The binder covers a patch of Rhizobium grahamii amicyanin made mostly of loops, with aromatic, aliphatic and proline side chains flanked by charged ones. It is a 74-residue minibinder that presents four strands to this surface. Every structure and outcome here comes from computer prediction, and nothing has been measured in an assay.

Target sequence: MLMRHRWSIMVFVLALSAAPAQAQTITVTIEKMMFTPAEVTAGPGDTVEWVNKDIFAHTATVDGSFEVIIPPGKSASIEFKGSRSVDYYCRFHPNMKGRIATPGGDG

Starting binder: DEDDYEYYEEYYKYGNKNVLIAIMIDLKTNEVIAGVRVNDKSEMFKVRGAKTKEAREKAIEKAKELVEEFLKKV

Here is the predicted structure of the unmutated complex.
């Protein structure tokens, strides 16, 4: 009678180990007019978060795709769609550049 | 889009000091954020505006006053 409970517990443990890798938050810090790290890796459904420690407003802009505005001293984020690696820049300070790379490279 | 904010930077030299002033206005909240850098020293100030053009302009004026107070300290 009690033997049926043991195999059920083992099955549930294995199922839990497979589930949790669905979304991650990848953090880019903005300080001294720089994105740090300059390149991060994100997959589909991951969140990319910019933490602005500057006194200036910044953006993470990909023309024709997205723009995230990060006010001074604040954070902002997007869900990364992961279709291709993208280079982004700050529209207010165009020499500020960063990159979100996809796992497995560009398609 | 650009309709969500206004952003302005001013750079000038004052004697041997390099001064950079930045003002951001969040058009949804009417928060005014001002920053100043003099050479290697910087400080940020936040001022909340109102939805009217007149109240927003008063918030910008207040932010500029705070920047001027910072400039007296450096």
């Amino acid at each position: 009678m009690l033997m049926r409970h043991r195999w059920s517990i083992m099955v549930f443990v294995l199922a839990l180990s497979a589930a949790p890798a669905q979304a991650q938050t990848i953090t880019v810090t903005i300080e001294k007019m720089m994105f740090t790290p300059a390149e991060v890796t994100a997959g589909p459904g991951d969140t990319v978060e910019w933490v602005n420690k500057d006194i200036f407003a910044h953006t993470a802009t990909v023309d024709g795709s997205f723009e995230v505005i990060i006010p001074p001293g604040k954070s902002a984020s997007i869900e990364f769609k992961g279709s291709r690696s993208v280079d982004y820049y700050c529209r207010f300070h165009p020499n500020m550049k960063g990159r979100i790379a996809t796992p497995g490279g560009d398609g | 889009d650009e309709d969500d904010y206004e952003y302005y930077e001013e750079y000038y030299k004052y004697g041997n000091k390099n001064v950079l002033i930045a003002i951001m206005i969040d058009l949804k909240t009417n928060e005014v954020i001002a920053g100043v850098r003099v050479n290697d020293k910087s400080e940020m100030f936040k001022v909340r505006g109102a939805k009217t053009k007149e109240a927003r302009e008063k918030a910008i004026e207040k932010a500029k006053e705070l920047v001027e107070e910072f400039l007296k300290k450096v």

In the starting model, the binder's first strand meets the target's Ala57, Ile69, Arg91, Phe92 and His93, while the other three lie over the target's Ile55, Phe56, Ala57, Pro71 and Pro72. All substitutions are in the binder, and each design is compared with the parent sequence, the best one so far.

Problem. Does L20A with M24L hurt predicted binding?

Solution. No, it helps greatly, and this design becomes the parent sequence. On the second strand, Ala20 keeps leucine's contact with target Phe56, and Leu24 keeps methionine's with target Ala57 and Pro71. Binder Tyr11 now also reaches Phe56, and binder Ile33 reaches Pro71. Trimming bulk may let the surfaces settle closer, though this design cannot divide the credit.

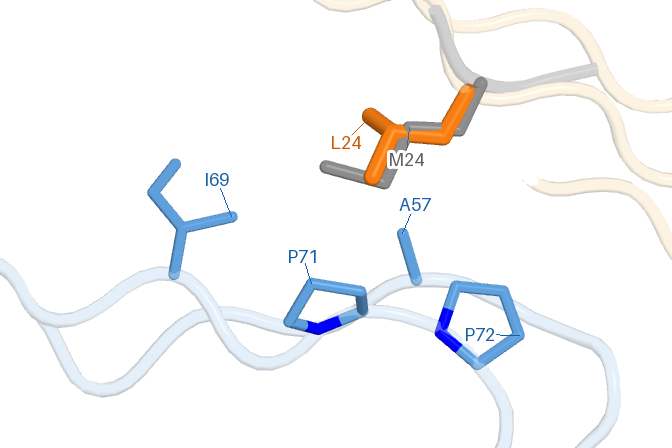
M24L beside target Ala57, Ile69, Pro71 and Pro72, with the old side chain in gray, the new one in orange and target residues in blue. The close-ups each come from a single predicted structure, whose polar contacts are dashed; a bond that most other predictions lack is treated as absent in the text.

Problem. Describe the predicted binding consequence of G35I.

Solution. Decline, and a steep one. Gly35, on the third strand, only grazes target Ile55, and with isoleucine no reliable complex is predicted. There is probably no room for a branched side chain here.

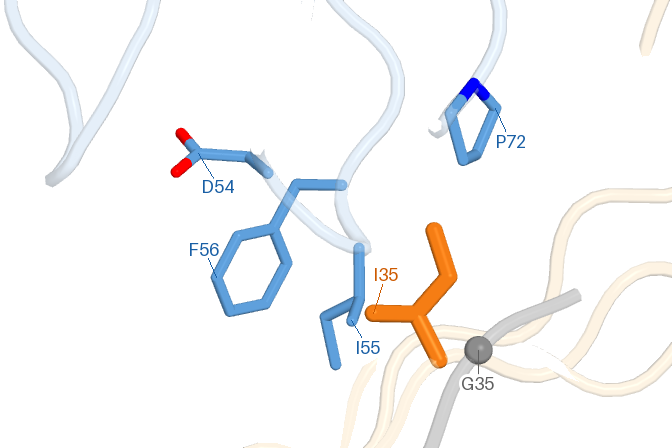
G35I laid onto the earlier pose, near target Asp54, Ile55, Phe56 and Pro72.

Problem. Would Y7M with K46W be a step backward in the model?

Solution. Yes, predicted binding worsens sharply. Binder Tyr7 lies against target Ala57 and Phe92 and hydrogen bonds to the Ala57 backbone. Methionine, lacking a hydroxyl, keeps only Phe92. Trp46 removes a positive charge near target Lys74 but scarcely meets target Pro72. Binder Ala20 and Arg37 also leave target Phe56, and new contacts with target Asp54 and Ile55 do not compensate. Either substitution could be responsible.

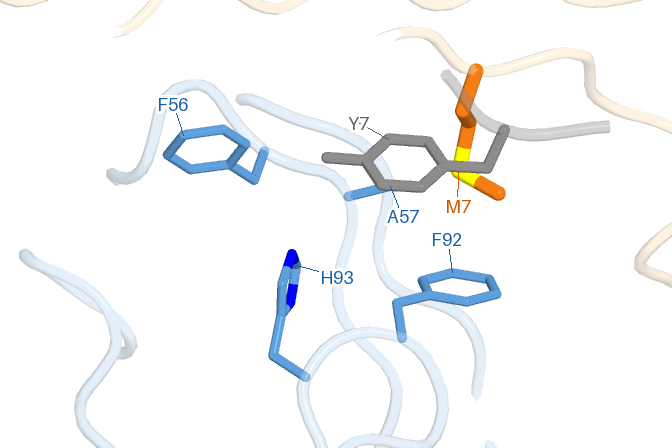
Y7M near target Phe56, Ala57, Phe92 and His93.

Problem. Rate E9I with M44L as a modification to predicted binding.

Solution. Very harmful, most likely, with no dependable binding arrangement emerging. In the parent sequence, Glu9 touches target Phe56 and hydrogen bonds to target His93, while Met44 on the fourth strand spans target Ile55, Pro72 and Gly73. Isoleucine cannot make that bond, and leucine has less reach than methionine, so both are suspects.

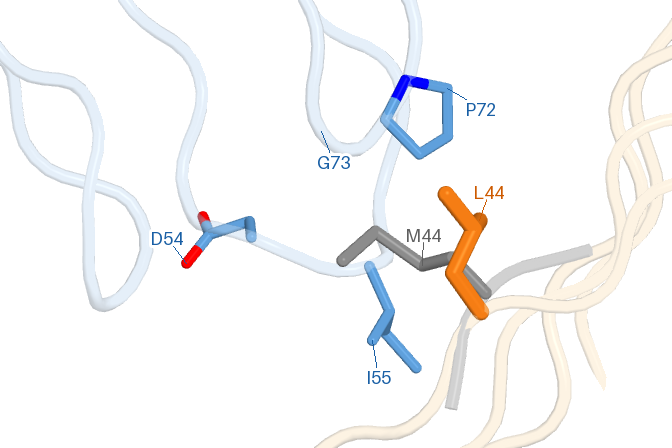
M44L laid onto the earlier pose, near target Asp54, Ile55, Pro72 and Gly73.

Problem. For modelled binding, is Y7K with Y11H an upgrade or a downgrade?

Solution. A large downgrade. Lys7 retains target Phe92 but loses both the packing and the hydrogen bond at target Ala57. His11 still touches target Phe56, while binder Arg37 trades that ring for a salt bridge with target Asp54. The resemblance to the Y7M design suggests that Tyr7 matters, although neither design changes it alone.

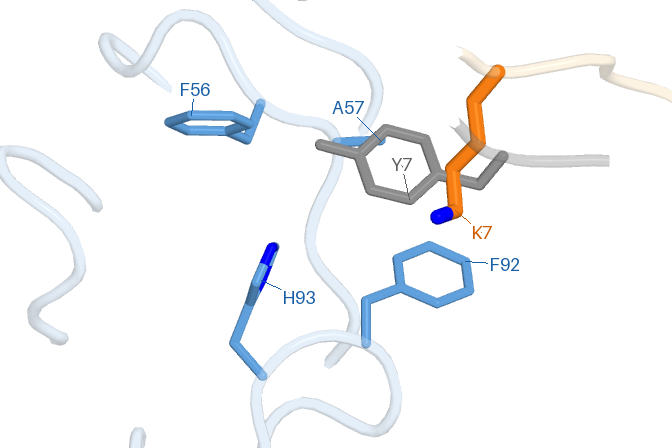
Y7K near target Phe56, Ala57, Phe92 and His93.

Problem. Could you say whether E2I is a favourable change for predicted binding?

Solution. Yes, favourable, and it joins the parent sequence. Glu2, in the binder's opening loop, has no lasting target contact, whereas Ile2 rests against target Glu67, Arg91 and Phe92. A nonpolar side chain can use the aromatic ring and the carbon stems of the charged residues, plausibly extending the interface.

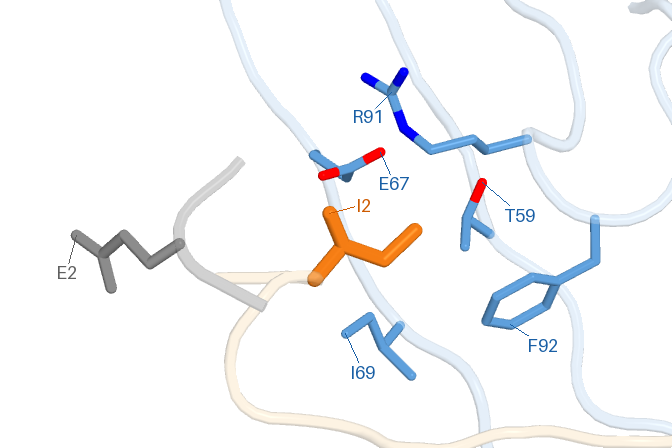
E2I, with the old binder laid onto the new pose, near target Thr59, Glu67, Ile69, Arg91 and Phe92.

Problem. Does Y5M hurt predicted binding?

Solution. Yes, it hurts. Methionine touches target Ile69 just as tyrosine does on the first strand, but binder Ile33 loses target Lys74. A flexible chain may be a poorer cover for Ile69 than tyrosine's broad, rigid side chain.

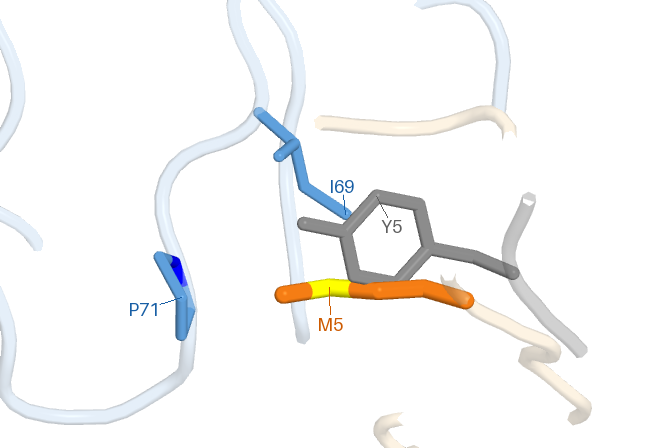
Y5M beside target Ile69 and Pro71.

Problem. What is the expected effect of V36M with M44W on binding?

Solution. Decline, by a wide margin. Binder position 36 only brushes target Ile55 in either form, and Trp44 keeps methionine's partners, target Ile55, Pro72 and Gly73. Binder Tyr7 and Ala22 even gain contacts. These contacts do not explain the loss, though the added bulk may fit awkwardly.

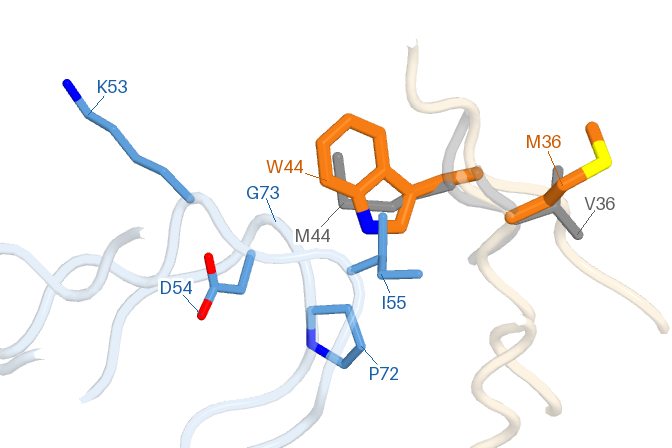
M44W and V36M near target Lys53, Asp54, Ile55, Pro72 and Gly73.

Problem. Would Y5S with A20M be a step backward for predicted binding?

Solution. Yes, a long one, and the binder is no longer placed with confidence. Ser5 is probably too short to cover target Ile69 as tyrosine does, while Met20 may crowd target Phe56 where alanine fits. The two effects cannot be separated.

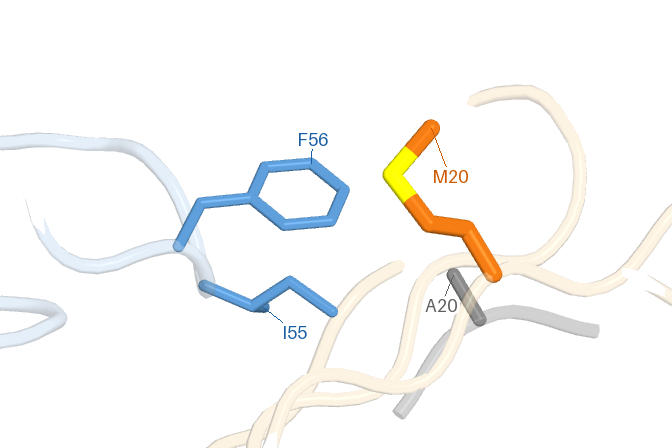
A20M laid onto the earlier pose, beside target Ile55 and Phe56.

Problem. Rate Y14E with A34G for its effect on modelled binding.

Solution. Beneficial, most likely, and both substitutions enter the parent sequence. Binder position 14 has no steady target partner as either tyrosine or glutamate. On the third strand, Gly34 just grazes target Pro72, which alanine does not. Removing a methyl group might allow a closer approach, but so faint a contact explains little, and neither substitution can claim the gain.

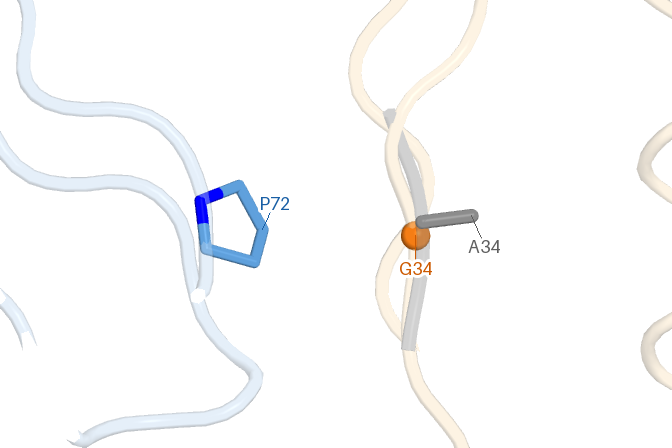
A34G beside target Pro72.

Problem. Is I33V a predicted upgrade or downgrade for binding?

Solution. Neither; it is a sideways move, and the parent sequence keeps Ile33. Isoleucine reaches target Pro71, Pro72 and Lys74, while the shorter valine holds only Pro72. The two extra contacts seem to add little.

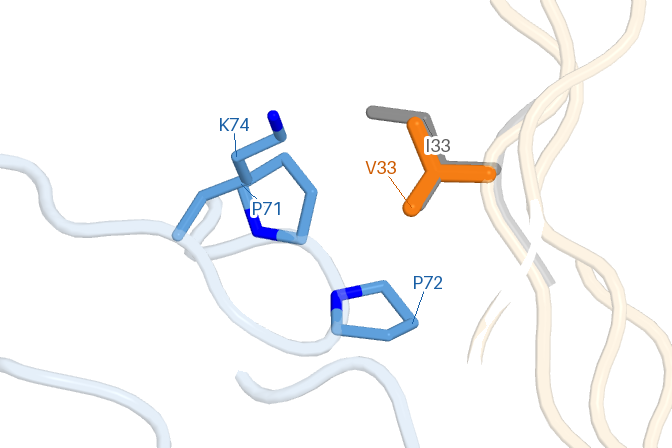
I33V near target Pro71, Pro72 and Lys74.

Problem. Is L24H a favourable change for binding in the model?

Solution. No, strongly unfavourable. Histidine keeps leucine's neighbours, target Ala57, Pro71 and Pro72, but binder Tyr7 loses its packing and hydrogen bond at Ala57, and binder Ile2 leaves target Glu67. A new salt bridge from binder Glu31 to target Lys74 does not rescue it. A flat, polar ring probably suits this nonpolar spot poorly and disturbs the adjacent strand.

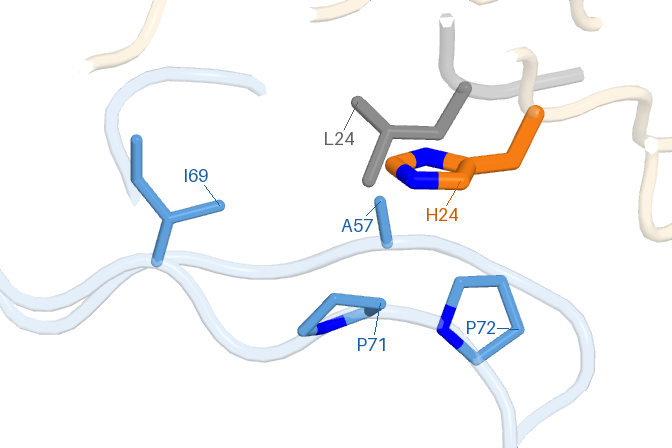
L24H near target Ala57, Ile69, Pro71 and Pro72.

Problem. Does D40E with K46E hurt predicted binding?

Solution. Yes, badly, leaving no trustworthy model of the complex. In the parent sequence, neither Asp40 in a loop nor Lys46 on the fourth strand holds a steady target contact, so the contacts offer no explanation. An effect on the binder's own fold or charge balance is possible.

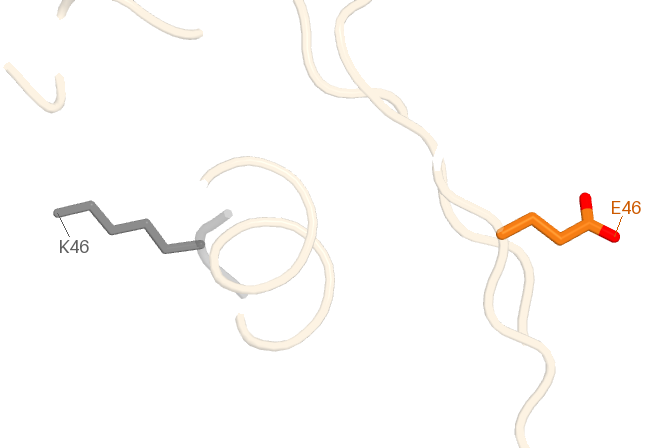
K46E laid onto the earlier pose, with no target residue close enough to be drawn.

Problem. Give a verdict on the predicted binding consequence of Y5F with E9Q.

Solution. Decline. Phe5 still meets target Ile69. Gln9 preserves the hydrogen bond to target His93 and leans on that residue, but gives up glutamate's contact with target Phe56. Even these conservative substitutions have a cost, perhaps through the missing hydroxyl, the missing charge or both.

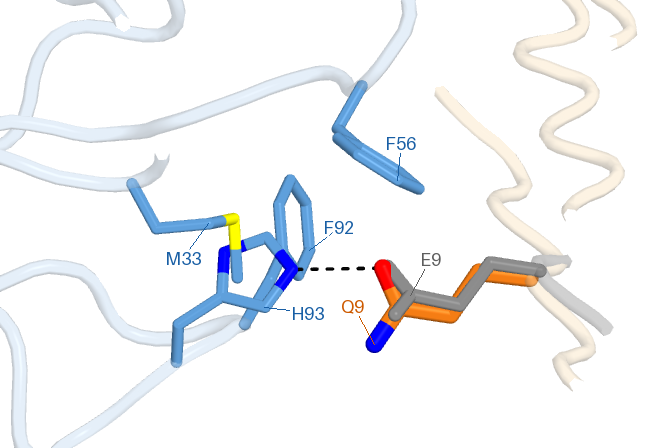
E9Q near target Met33, Phe56, Phe92 and His93.

Problem. Would A22Y be a step backward for modelled binding?

Solution. Yes, it worsens greatly, and the prediction finds no convincing fit. Ala22, on the second strand, sits directly against target Phe56. Tyrosine likely takes up the space that the target's ring needs.

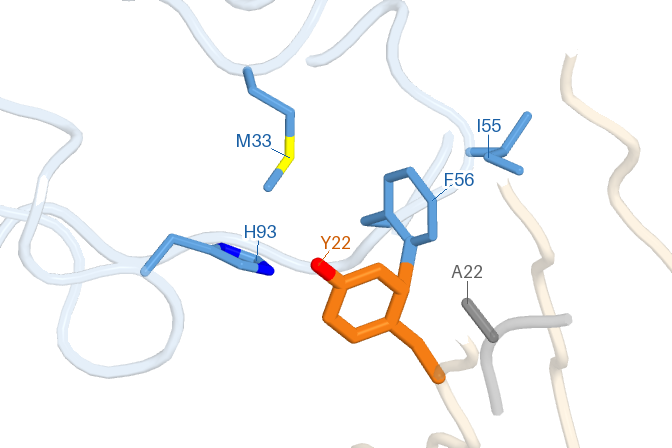
A22Y near target Met33, Ile55, Phe56 and His93.

Problem. Rate R37E as a modification to predicted binding.

Solution. Severely harmful, most likely, as the binder's placement becomes uncertain. Arg37, on the third strand, lies against target Phe56. Arginine's long stem and flat, positive tip suit an aromatic ring. Glutamate is shorter and negative, and might also be repelled by nearby target Asp54.

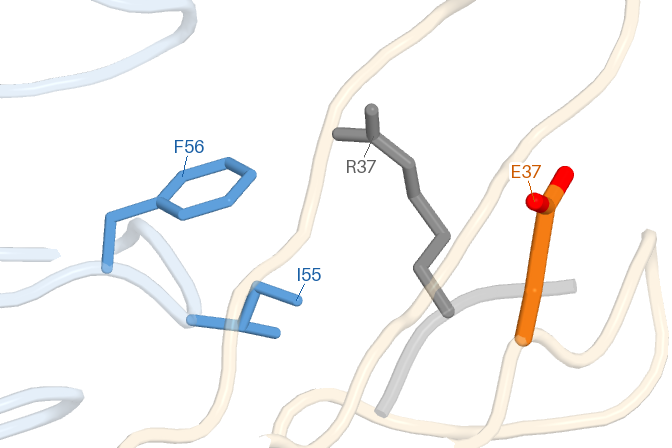
R37E laid onto the earlier pose, beside target Ile55 and Phe56.

Problem. For expected binding, is A20L an upgrade or a downgrade?

Solution. A large downgrade. The restored leucine still touches target Phe56, but binder Tyr7 loses its hydrogen bond to target Ala57, and binder Met44 loses target Gly73. The larger side chain seems to prop the surfaces apart, which suggests that Ala20 contributes to the first design's gain.

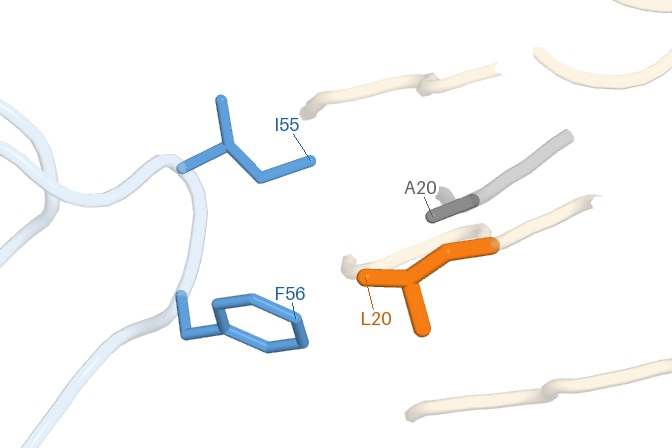
A20L beside target Ile55 and Phe56.

Problem. Could you say whether L24A favours predicted binding?

Solution. No, it is very unfavourable. Of leucine's three partners, target Ala57, Pro71 and Pro72, alanine reaches only the last, and binder Tyr7 again loses its hydrogen bond to Ala57. Taken with L24H, this suggests that the site needs both sufficient volume and nonpolar character.

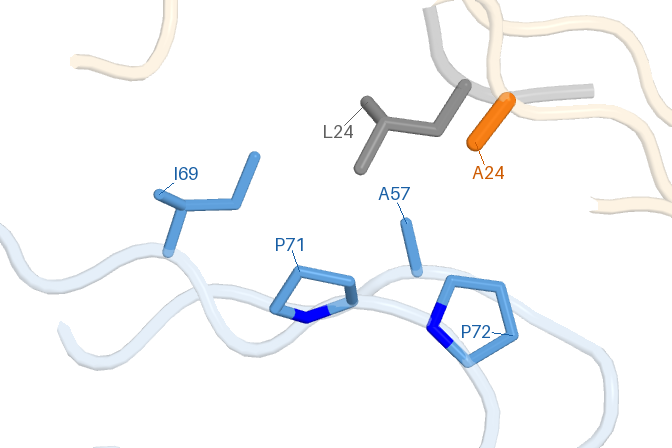
L24A near target Ala57, Ile69, Pro71 and Pro72.

The best design overall carries E2I, Y14E, L20A, M24L and A34G. It is predicted to bind far better than the starting binder, and its interface is modelled with confidence.

Final binder: DIDDYEYYEEYYKEGNKNVAIAILIDLKTNEVIGGVRVNDKSEMFKVRGAKTKEAREKAIEKAKELVEEFLKKV

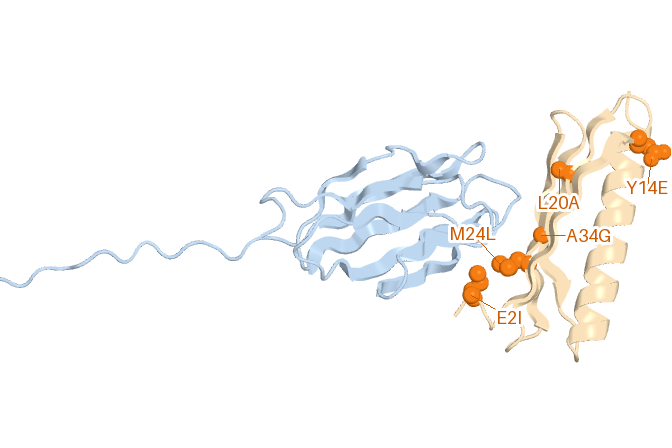
The whole final complex, with the target in pale blue, the binder in pale orange and side chains that differ from the start as orange spheres.

The predictions favor a binder that makes room for target Phe56, with alanines at binder positions 20 and 22 and with Glu9, Tyr11 and Arg37 around the ring. Binder Glu9 also hydrogen bonds to target His93. They favor leucine at position 24 against target Ala57, Pro71 and Pro72, alongside Tyr7, whose hydrogen bond to the Ala57 backbone disappears in several poorer designs.

Toward the edges, the models prefer isoleucine at binder position 2 by target Phe92 and tyrosine at 5 over target Ile69, and accept isoleucine or valine at 33 on target Pro72. Binder Met44 spans target Ile55, Pro72 and Gly73, although its replacements are tested only in pairs.

The changes to avoid, on these predictions, are added bulk at binder positions 20, 22 and 35, a tiny or polar side chain at 24, and a negative charge at 37. The new salt bridges to target Asp54 and Lys74 appear only in poorer designs, so they look like no substitute for close, well-sized packing.